# Side-chain replacements in a minibinder against a surface layer protein

A phenylalanine in a loop was the landmark of this site on a surface layer protein A domain-containing protein from Bacilli. Other aromatic residues and several charged side chains surrounded it. The starting binder was a helical protein of 71 residues. All structures and effects described here are a model's predictions, plausible but experimentally unverified.

Target sequence: MLRKNILPLTSMVLVLGLSGLATQVEPVKASTYGNGDVVTVPKNMQGTWYSYDRDAHDGKKITFGAHTVNGKIIYTQDKNVISDYFNGKIKNQKKFDQVTKNWMSGKTTTMKNDTFYEIDPWVTFEKWSLYRVTPQTINGQKQNILVYTSRYDGGNYYRSKKLAKQMKDYKFEKVNYTM

Starting binder: YEEELREVAEEILKKYPGVSDDDFEDLVEDLAEVFIEMLGFGYNPKRAIFYLRRNGKSAVRRLKAKKRARE

Computed backbone of the complex, before any changes:
């Protein structure tokens, strides 16, 4: 059963996989501004999320694309670029700021056995904006929510505005909202 | 750098209607806390002030979280 369904899908996956393996996806190269590879957002996190939770970091709406958050490209970041920035070693700061204003730094991190996506503006001292998708039961139905956690606050985003308005500041019992 | 931090707090009060004049001293304390942490990393003080001035939204979020914790 799985093999028969996979043969047509596997042939397409093998073609895509061989294309991926044999054609090698061209990685985003590091630049003078410290960016590395483009970060891929998990599919279950992609799309638009809504919140009426007063503890939600980014207000009422956040949108993830495959490699973006709110239209800004997510790259891995060389840790030295932030130290260089704050120590005055960036020679053309005006250009640095212009180039990086549309960039977010991103990485995965593990906390209390959960995997989070840490995603922050390029120049951020407080690198603590953590996101994860987790299922929760709401009105008797399992639904994915987006949990935002930071050093100072944490809250929920929902797939619909109606649900976000209904839930407001509700906090789920076994979800960690603070670090 | 206290005067510069107070200037940043004033700019934040003008820009973000979710904070009030009653929050001013708490906002100054928040900015000073982050500033001191940045100096603990060895960062240049003027660069740290520039960062705080540009990131007022973060300061407002921290202040609101601290106020809720006191409720």
């Amino acid at each position: 059963m799985l093999r028969k369904n996979i043969l047509p899908l596997t042939s397409m996956v093998l073609v895509l996989g061989l294309s991926g393996l044999a054609t090698q996806v061209e990685p985003v190269k590091a630049s003078t501004y410290g960016n590395g590879d483009v970060v891929t957002v998990p599919k279950n996190m992609q799309g638009t999320w809504y919140s009426y939770d007063r503890d939600a970091h980014d207000g009422k709406k956040i949108t993830f694309g495959a490699h973006t958050v709110n239209g800004k490209i997510i790259y891995t970041q060389d840790k030295n670029v932030i130290s260089d920035y704050f120590n005055g070693k960036i020679k053309n700061q005006k250009k640095f700021d212009q180039v990086t204003k549309n960039w977010m730094s991103g990485k995965t991190t593990t906390m209390k056995n959960d995997t989070f996506y840490e995603i922050d503006p390029w120049v951020t001292f407080e690198k603590w904006s953590l996101y994860r998708v987790t299922p929760q039961t709401i009105n008797g139905q399992k639904q994915n929510i987006l949990v935002y956690t930071s050093r100072y606050d944490g809250g929920n985003y929902y797939r619909s505005k109606k649900l976000a308005k209904q839930m407001k500041d509700y906090k789920f019992e076994k979800v960690n909202y603070t670090m | 750098y206290e005067e510069e931090l107070r200037e940043v707090a004033e700019e934040i009060l003008k820009k973000y209607p979710g904070v009030s004049d009653d929050d001013f001293e708490d906002l100054v304390e928040d900015l000073a806390e982050v500033f001191i942490e940045m100096l603990g990393f060895g960062y240049n003080p003027k660069r740290a002030i520039f960062y705080l001035r540009r990131n007022g939204k973060s300061a407002v979020r921290r202040l609101k979280a601290k106020k809720r914790a006191r409720e």

The binder's second and third helices approached the target's Phe125 and Phe86, while its fourth lay near the target's His57, Tyr152 and Asp153. Each trial changed the working design, the best one so far, and was compared with it. All replacements were in the binder.

## Trial 1: V60I

Val60, in helix 4, had no lasting contact with the target. V60I left predicted affinity essentially unchanged and was not kept. Isoleucine made no steady contact either, so its extra carbon apparently had little to offer.

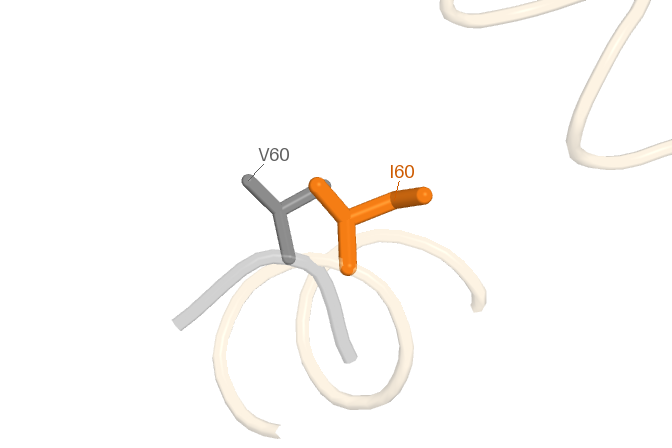
V60I, with no target residue near enough to draw; close-ups show the old side chain in gray, the new one in orange and target residues in blue. Throughout, dashed lines are the polar contacts of just the one model drawn; the description keeps to bonds found in a majority of the models.

## Trial 2: F41V

Phe41, in helix 2, rested against the target's Phe125. Predicted binding was about the same with F41V, and phenylalanine stayed. Valine only grazed Phe125, suggesting that a ring here was dispensable.

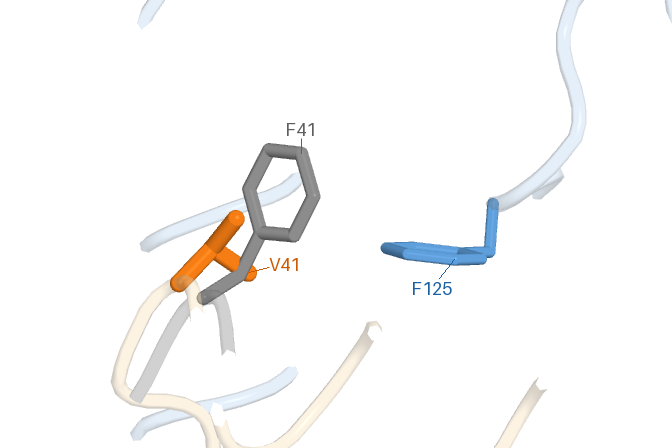
F41V beside the target's Phe125.

## Trial 3: R62P

Arg62, in helix 4, formed a salt bridge with the target's Glu126 and lay against its Tyr152. R62P was predicted to weaken binding greatly and was dropped. The variant could not be placed reliably on the target. Proline removes the positive charge and disrupts helical hydrogen bonding, and either could have been responsible.

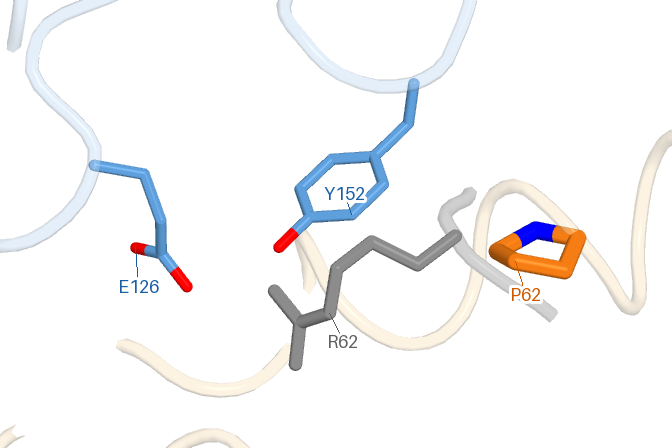
R62P laid onto the earlier design's pose, with the target's Glu126 and Tyr152.

## Trial 4: M38F+Y43Q+R61Y+R62M

Met38 in helix 2 and Tyr43 in the following loop both touched the target's Phe86 and Phe125, with Tyr43 also reaching Ser83. Arg61 in helix 4 met the target's His57 and Asp153, while Arg62 paired with its Glu126.

Predicted affinity fell sharply, and the set was discarded. No dependable binding arrangement emerged. Losing salt bridges while reshaping the hydrophobic contact probably hurt, but no single replacement could be blamed.

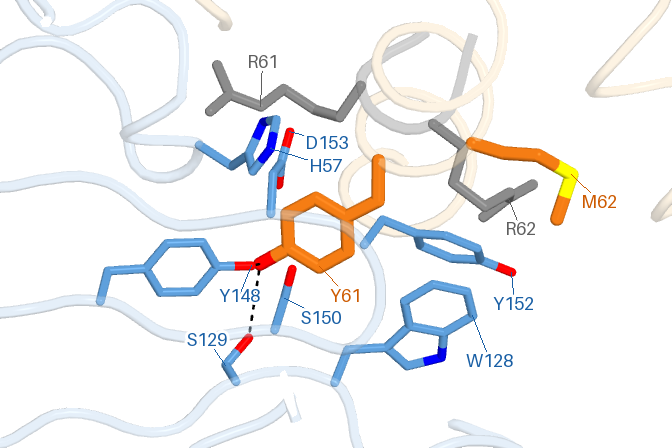
R61Y and R62M among target residues including His57, Tyr152 and Asp153.

## Trial 5: E37F+N44M+A65I+R68L

Glu37, in helix 2, touched the target's Phe125 and paired with its Arg151. The backbone of loop residue Asn44 hydrogen-bonded to that of the target's Phe86. In helix 4, Ala65 touched the target's Tyr152, and Arg68 paired with its Asp55 while lying against its like-charged Arg54.

The variant was predicted to bind far more weakly and was set aside. Its position on the target was uncertain. Hydrophobic side chains may have been poor substitutes for the charged pairs.

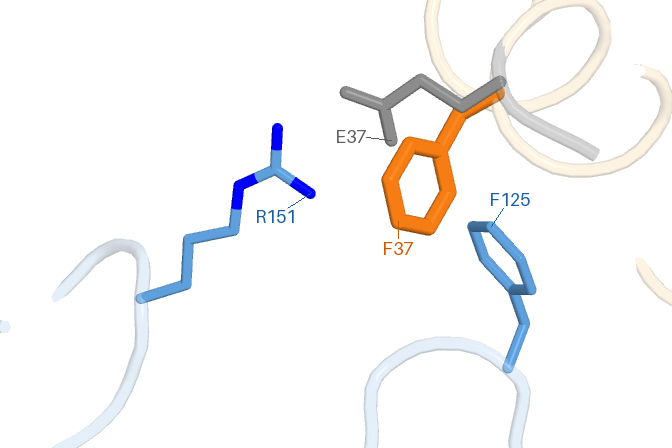
E37F laid onto the earlier design's pose, with the target's Phe125 and Arg151.

## Trial 6: V34F+E37W+R47Y+R61N

Val34 and Glu37, in helix 2, touched the target's Phe125, and Glu37 also paired with its Arg151. Arg47, in helix 3, lay against the target's Phe86 and hydrogen-bonded to its Gln93 and Tyr85 backbone. Arg61 paired with the target's Asp153.

Together, the replacements were predicted to impair binding severely and were abandoned. The modelled complex was unreliable, leaving crowding by the new rings and lost salt bridges as possible causes.

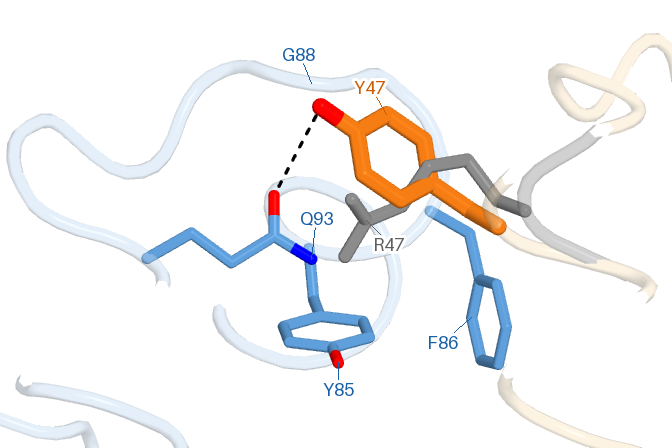
R47Y near the target's Tyr85, Phe86, Gly88 and Gln93.

## Trial 7: R54K+R61Y+R68Q+E71D

The binder's Arg54, in helix 3, had no steady partner, and its terminal Glu71 just brushed the target's Arg54. Arg61 and Arg68 paired with the target's Asp153 and Asp55, respectively.

Predicted binding was much weaker, so the working design stood. No trustworthy pose was found. R54K and E71D preserved charge, which made the lost helix 4 arginines the likelier, though unproven, cause.

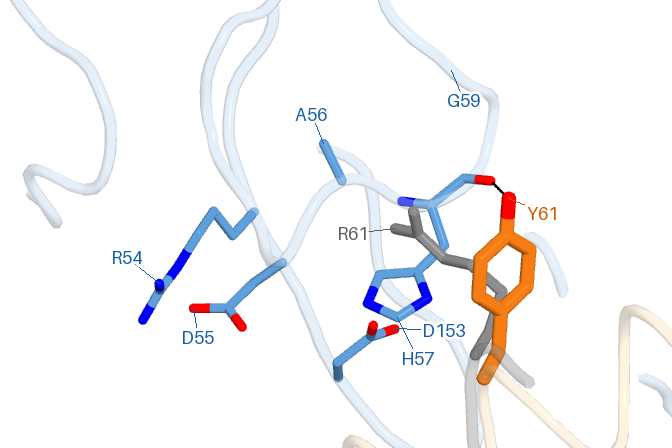
R61Y near the target's Asp55, His57 and Asp153.

## Trial 8: F50K

Phe50, in helix 3, made only glancing contact with the target's Tyr85 and Gln93. F50K was predicted to improve binding and entered the working design.

Lys50 had no steady partner, although the binder's Arg62 gained contact with the target's Trp128. The contacts did not clearly explain the gain. Lysine may have suited a partly exposed position near the target's Asp97 better than an underused hydrophobic ring.

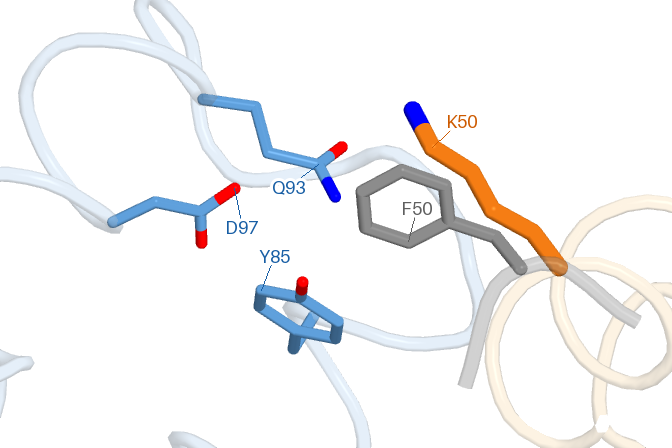
F50K with the target's Tyr85, Gln93 and Asp97.

## Trial 9: M38F+Y43N+Y51W+R61A

Met38, Tyr43 and helix 3 residue Tyr51 all touched the target's Phe86 and Phe125. Tyr51 also hydrogen-bonded to the target's Glu126 and Phe125 backbone. Arg61 paired with the target's Asp153 and contacted its Asp55, Ala56, His57 and Trp128.

Predicted affinity fell steeply, and none of the replacements was retained. The binder had no well-defined placement, perhaps because the aromatic cluster and a polar anchor were disturbed together.

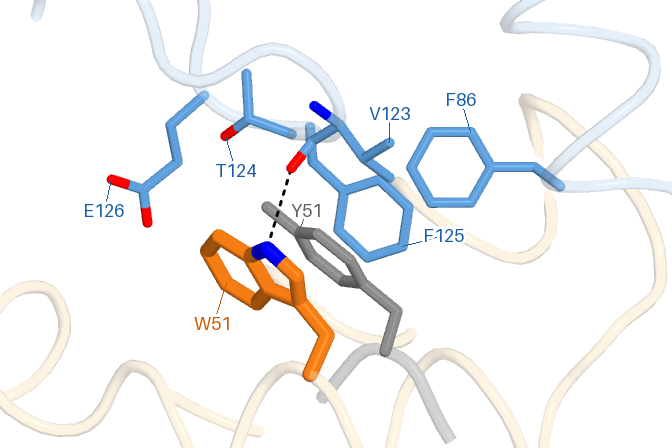
Y51W near the target's Phe86, Val123, Thr124, Phe125 and Glu126.

## Trial 10: F41Y+R47G+R54V+A69R

Phe41 touched the target's Phe125, and Arg47 lay along its Phe86 to Gly88 stretch, hydrogen-bonding to Gln93. The binder's Arg54 now hydrogen-bonded to the target's Tyr85 and paired with its Asp97. Ala69, in helix 4, had no steady contact.

This variant was predicted to bind more tightly and became the working design. Tyr41 kept the Phe125 contact, Gly47 only skimmed the target, Val54 met its Phe86, and Arg69 hydrogen-bonded to its Tyr152 backbone. The binder's Gly42 and Asn44 engaged the target's Asn87, while Met38 lost its contact with Phe86 and Asn44 its backbone bond there. Smaller helix 3 side chains may have let the binder resettle, but credit belonged to the whole set.

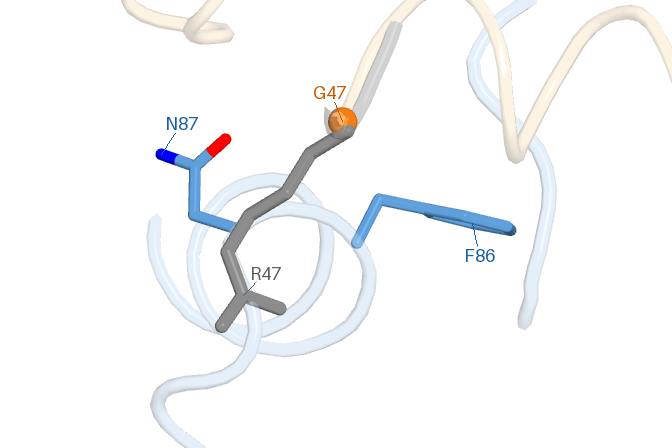
R47G with the target's Phe86 and Asn87, the old binder laid onto the new pose.

## Trial 11: A48V

Ala48, in helix 3, had no persistent target contact. With A48V, predicted affinity rose, and the replacement was carried forward.

The Val48 backbone hydrogen-bonded to that of the target's Phe86. Met38 regained Phe86, Lys50 traded it for the target's Gln93, and Tyr51 reached the target's Tyr85, although Gly42 and Tyr51 lost hydrogen bonds. Since its own new bond used the backbone, valine probably acted indirectly, by adjusting how helix 3 sat.

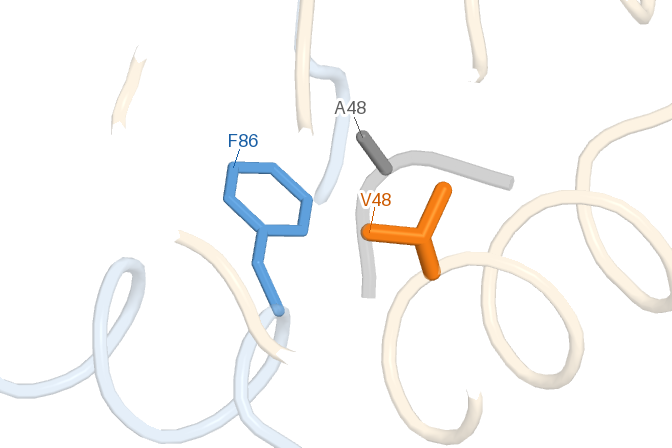
A48V beside the target's Phe86.

## Trial 12: M38K

Met38 again touched both Phe86 and Phe125 of the target. M38K was predicted to weaken binding drastically, so methionine stayed. The variant found no convincing pose. Lysine is similarly long and flexible, but burying its charge against these rings was probably costly.

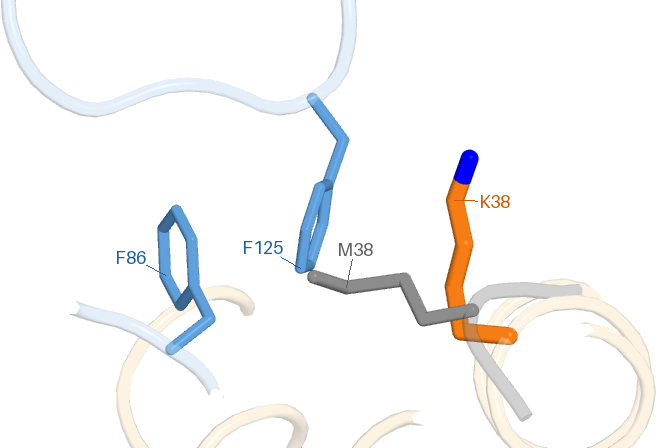
M38K with the target's Phe86 and Phe125.

## Trial 13: V34M+Y41V+R61Q+R68D

Val34 now only brushed the target's Phe125 and Glu126, while Tyr41 rested on Phe125. Arg61 hydrogen-bonded to the target's His57 and Tyr148, and Arg68 paired with its Asp55 and Asp153.

Predicted binding was far weaker, and the set was rejected. Val41 still met Phe125 and Met34 grazed Glu126, but Gln61 lost steady contact and Asp68 merely skimmed His57. The arginine replacements were the likeliest causes, especially the charge reversal near the target's aspartates, though neither was tested alone.

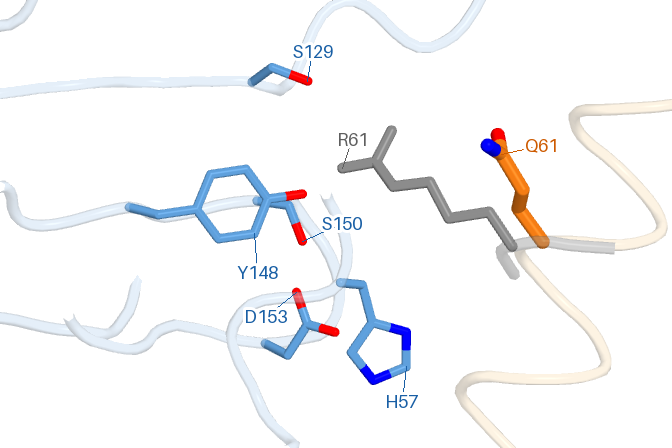
R61Q near the target's His57, Tyr148 and Asp153.

## Trial 14: V34T+M38Q+G47L+R62K

Val34 lay at the edge of the target's Phe125, and Met38 spanned its Phe86 and Phe125. Gly47 lightly touched the target's Tyr85 to Gly88 stretch, while Arg62 met its Glu126 and Tyr152.

The combination was predicted to impair binding and was not adopted. Thr34 and Gln38 touched Phe125 and Leu47 touched Phe86, but Lys62 kept only Tyr152. Despite some new contacts elsewhere, the binder's Glu37, Tyr41 and Tyr43 all lost Phe125. That loosened enclosure and the missing salt bridge plausibly outweighed the gains.

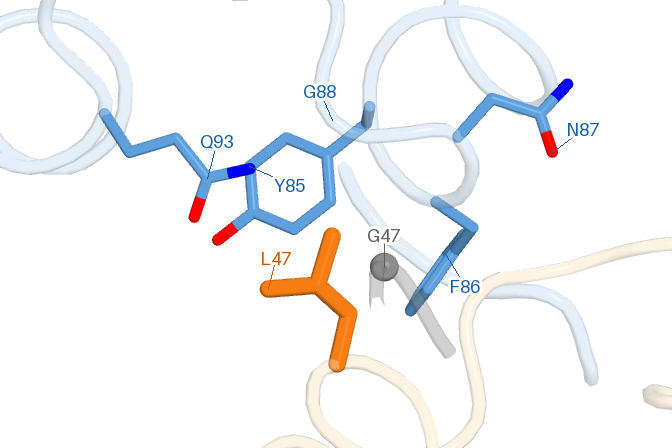
G47L near the target's Tyr85, Phe86, Asn87, Gly88 and Gln93.

## Trial 15: Y41V

Tyr41 lay against the target's Phe125. Y41V made no appreciable difference to predicted affinity, and tyrosine remained. Valine kept the contact, again suggesting that this position did not need a ring.

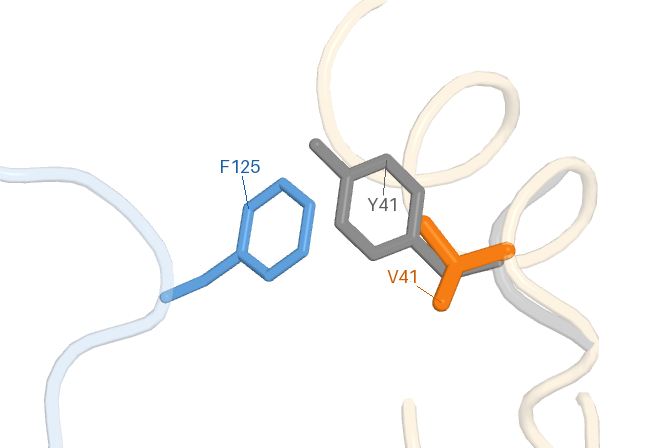
Y41V beside the target's Phe125.

## Trial 16: V54K

Val54 by now only lightly touched the target's Tyr85, Gln93 and Asp97. Predicted affinity fell markedly with V54K, which was discarded.

Lys54 formed a salt bridge with the target's Asp97, but Tyr51 lost the target's Tyr85 and Arg61 its hydrogen bond to Tyr148. Arginine had made the same pairing in an earlier working design. In this setting, a long charged side chain may have shifted the binder at a cost the bridge could not repay.

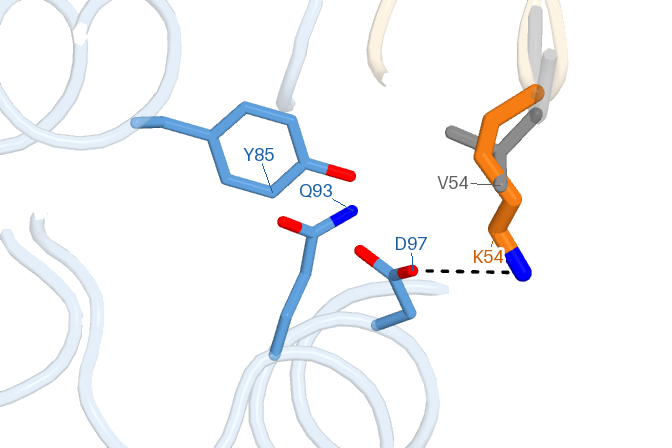
V54K with the target's Tyr85, Gln93 and Asp97.

## The final design and what the target favored

The best design came from trial 11 and carried F41Y+R47G+A48V+F50K+R54V+A69R. It was predicted to bind much more tightly than the starting design, with a confidently modelled interface.

Final binder: YEEELREVAEEILKKYPGVSDDDFEDLVEDLAEVFIEMLGYGYNPKGVIKYLRVNGKSAVRRLKAKKRRRE

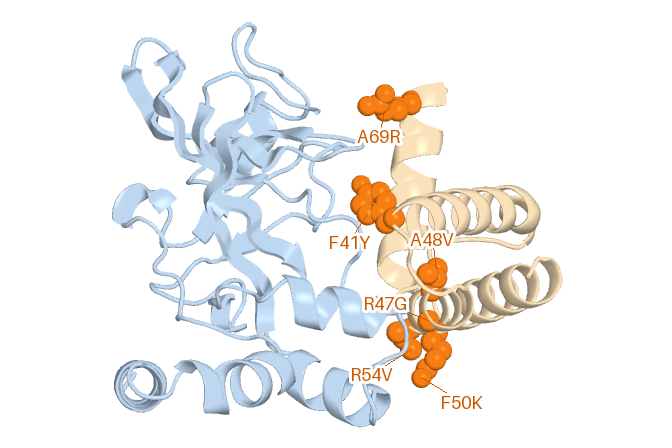
The final complex, with the target in pale blue, the binder in pale orange and side chains that differ from the start as orange spheres.

The predictions favored a hydrophobic enclosure of the target's Phe86 and Phe125, built from the binder's Met38 and the rings of Tyr43 and Tyr51. Position 41 accepted phenylalanine, tyrosine or valine. In helix 3, they favored valine at 48, lysine over phenylalanine at 50, and valine over lysine at 54. Gly47 and Arg69 were supported only as part of a set.

Around this core, the favored designs kept complementary polar contacts: Glu37 with the target's Arg151, Arg61 with its His57 and Tyr148, Arg62 with its Glu126, and Arg68 with its Asp55 and Asp153. Evidence for these came mostly from combined replacements. The predictions argued against lysine at 38, proline at 62, stripping arginines from helix 4, and adding a salt bridge at the expense of existing contacts.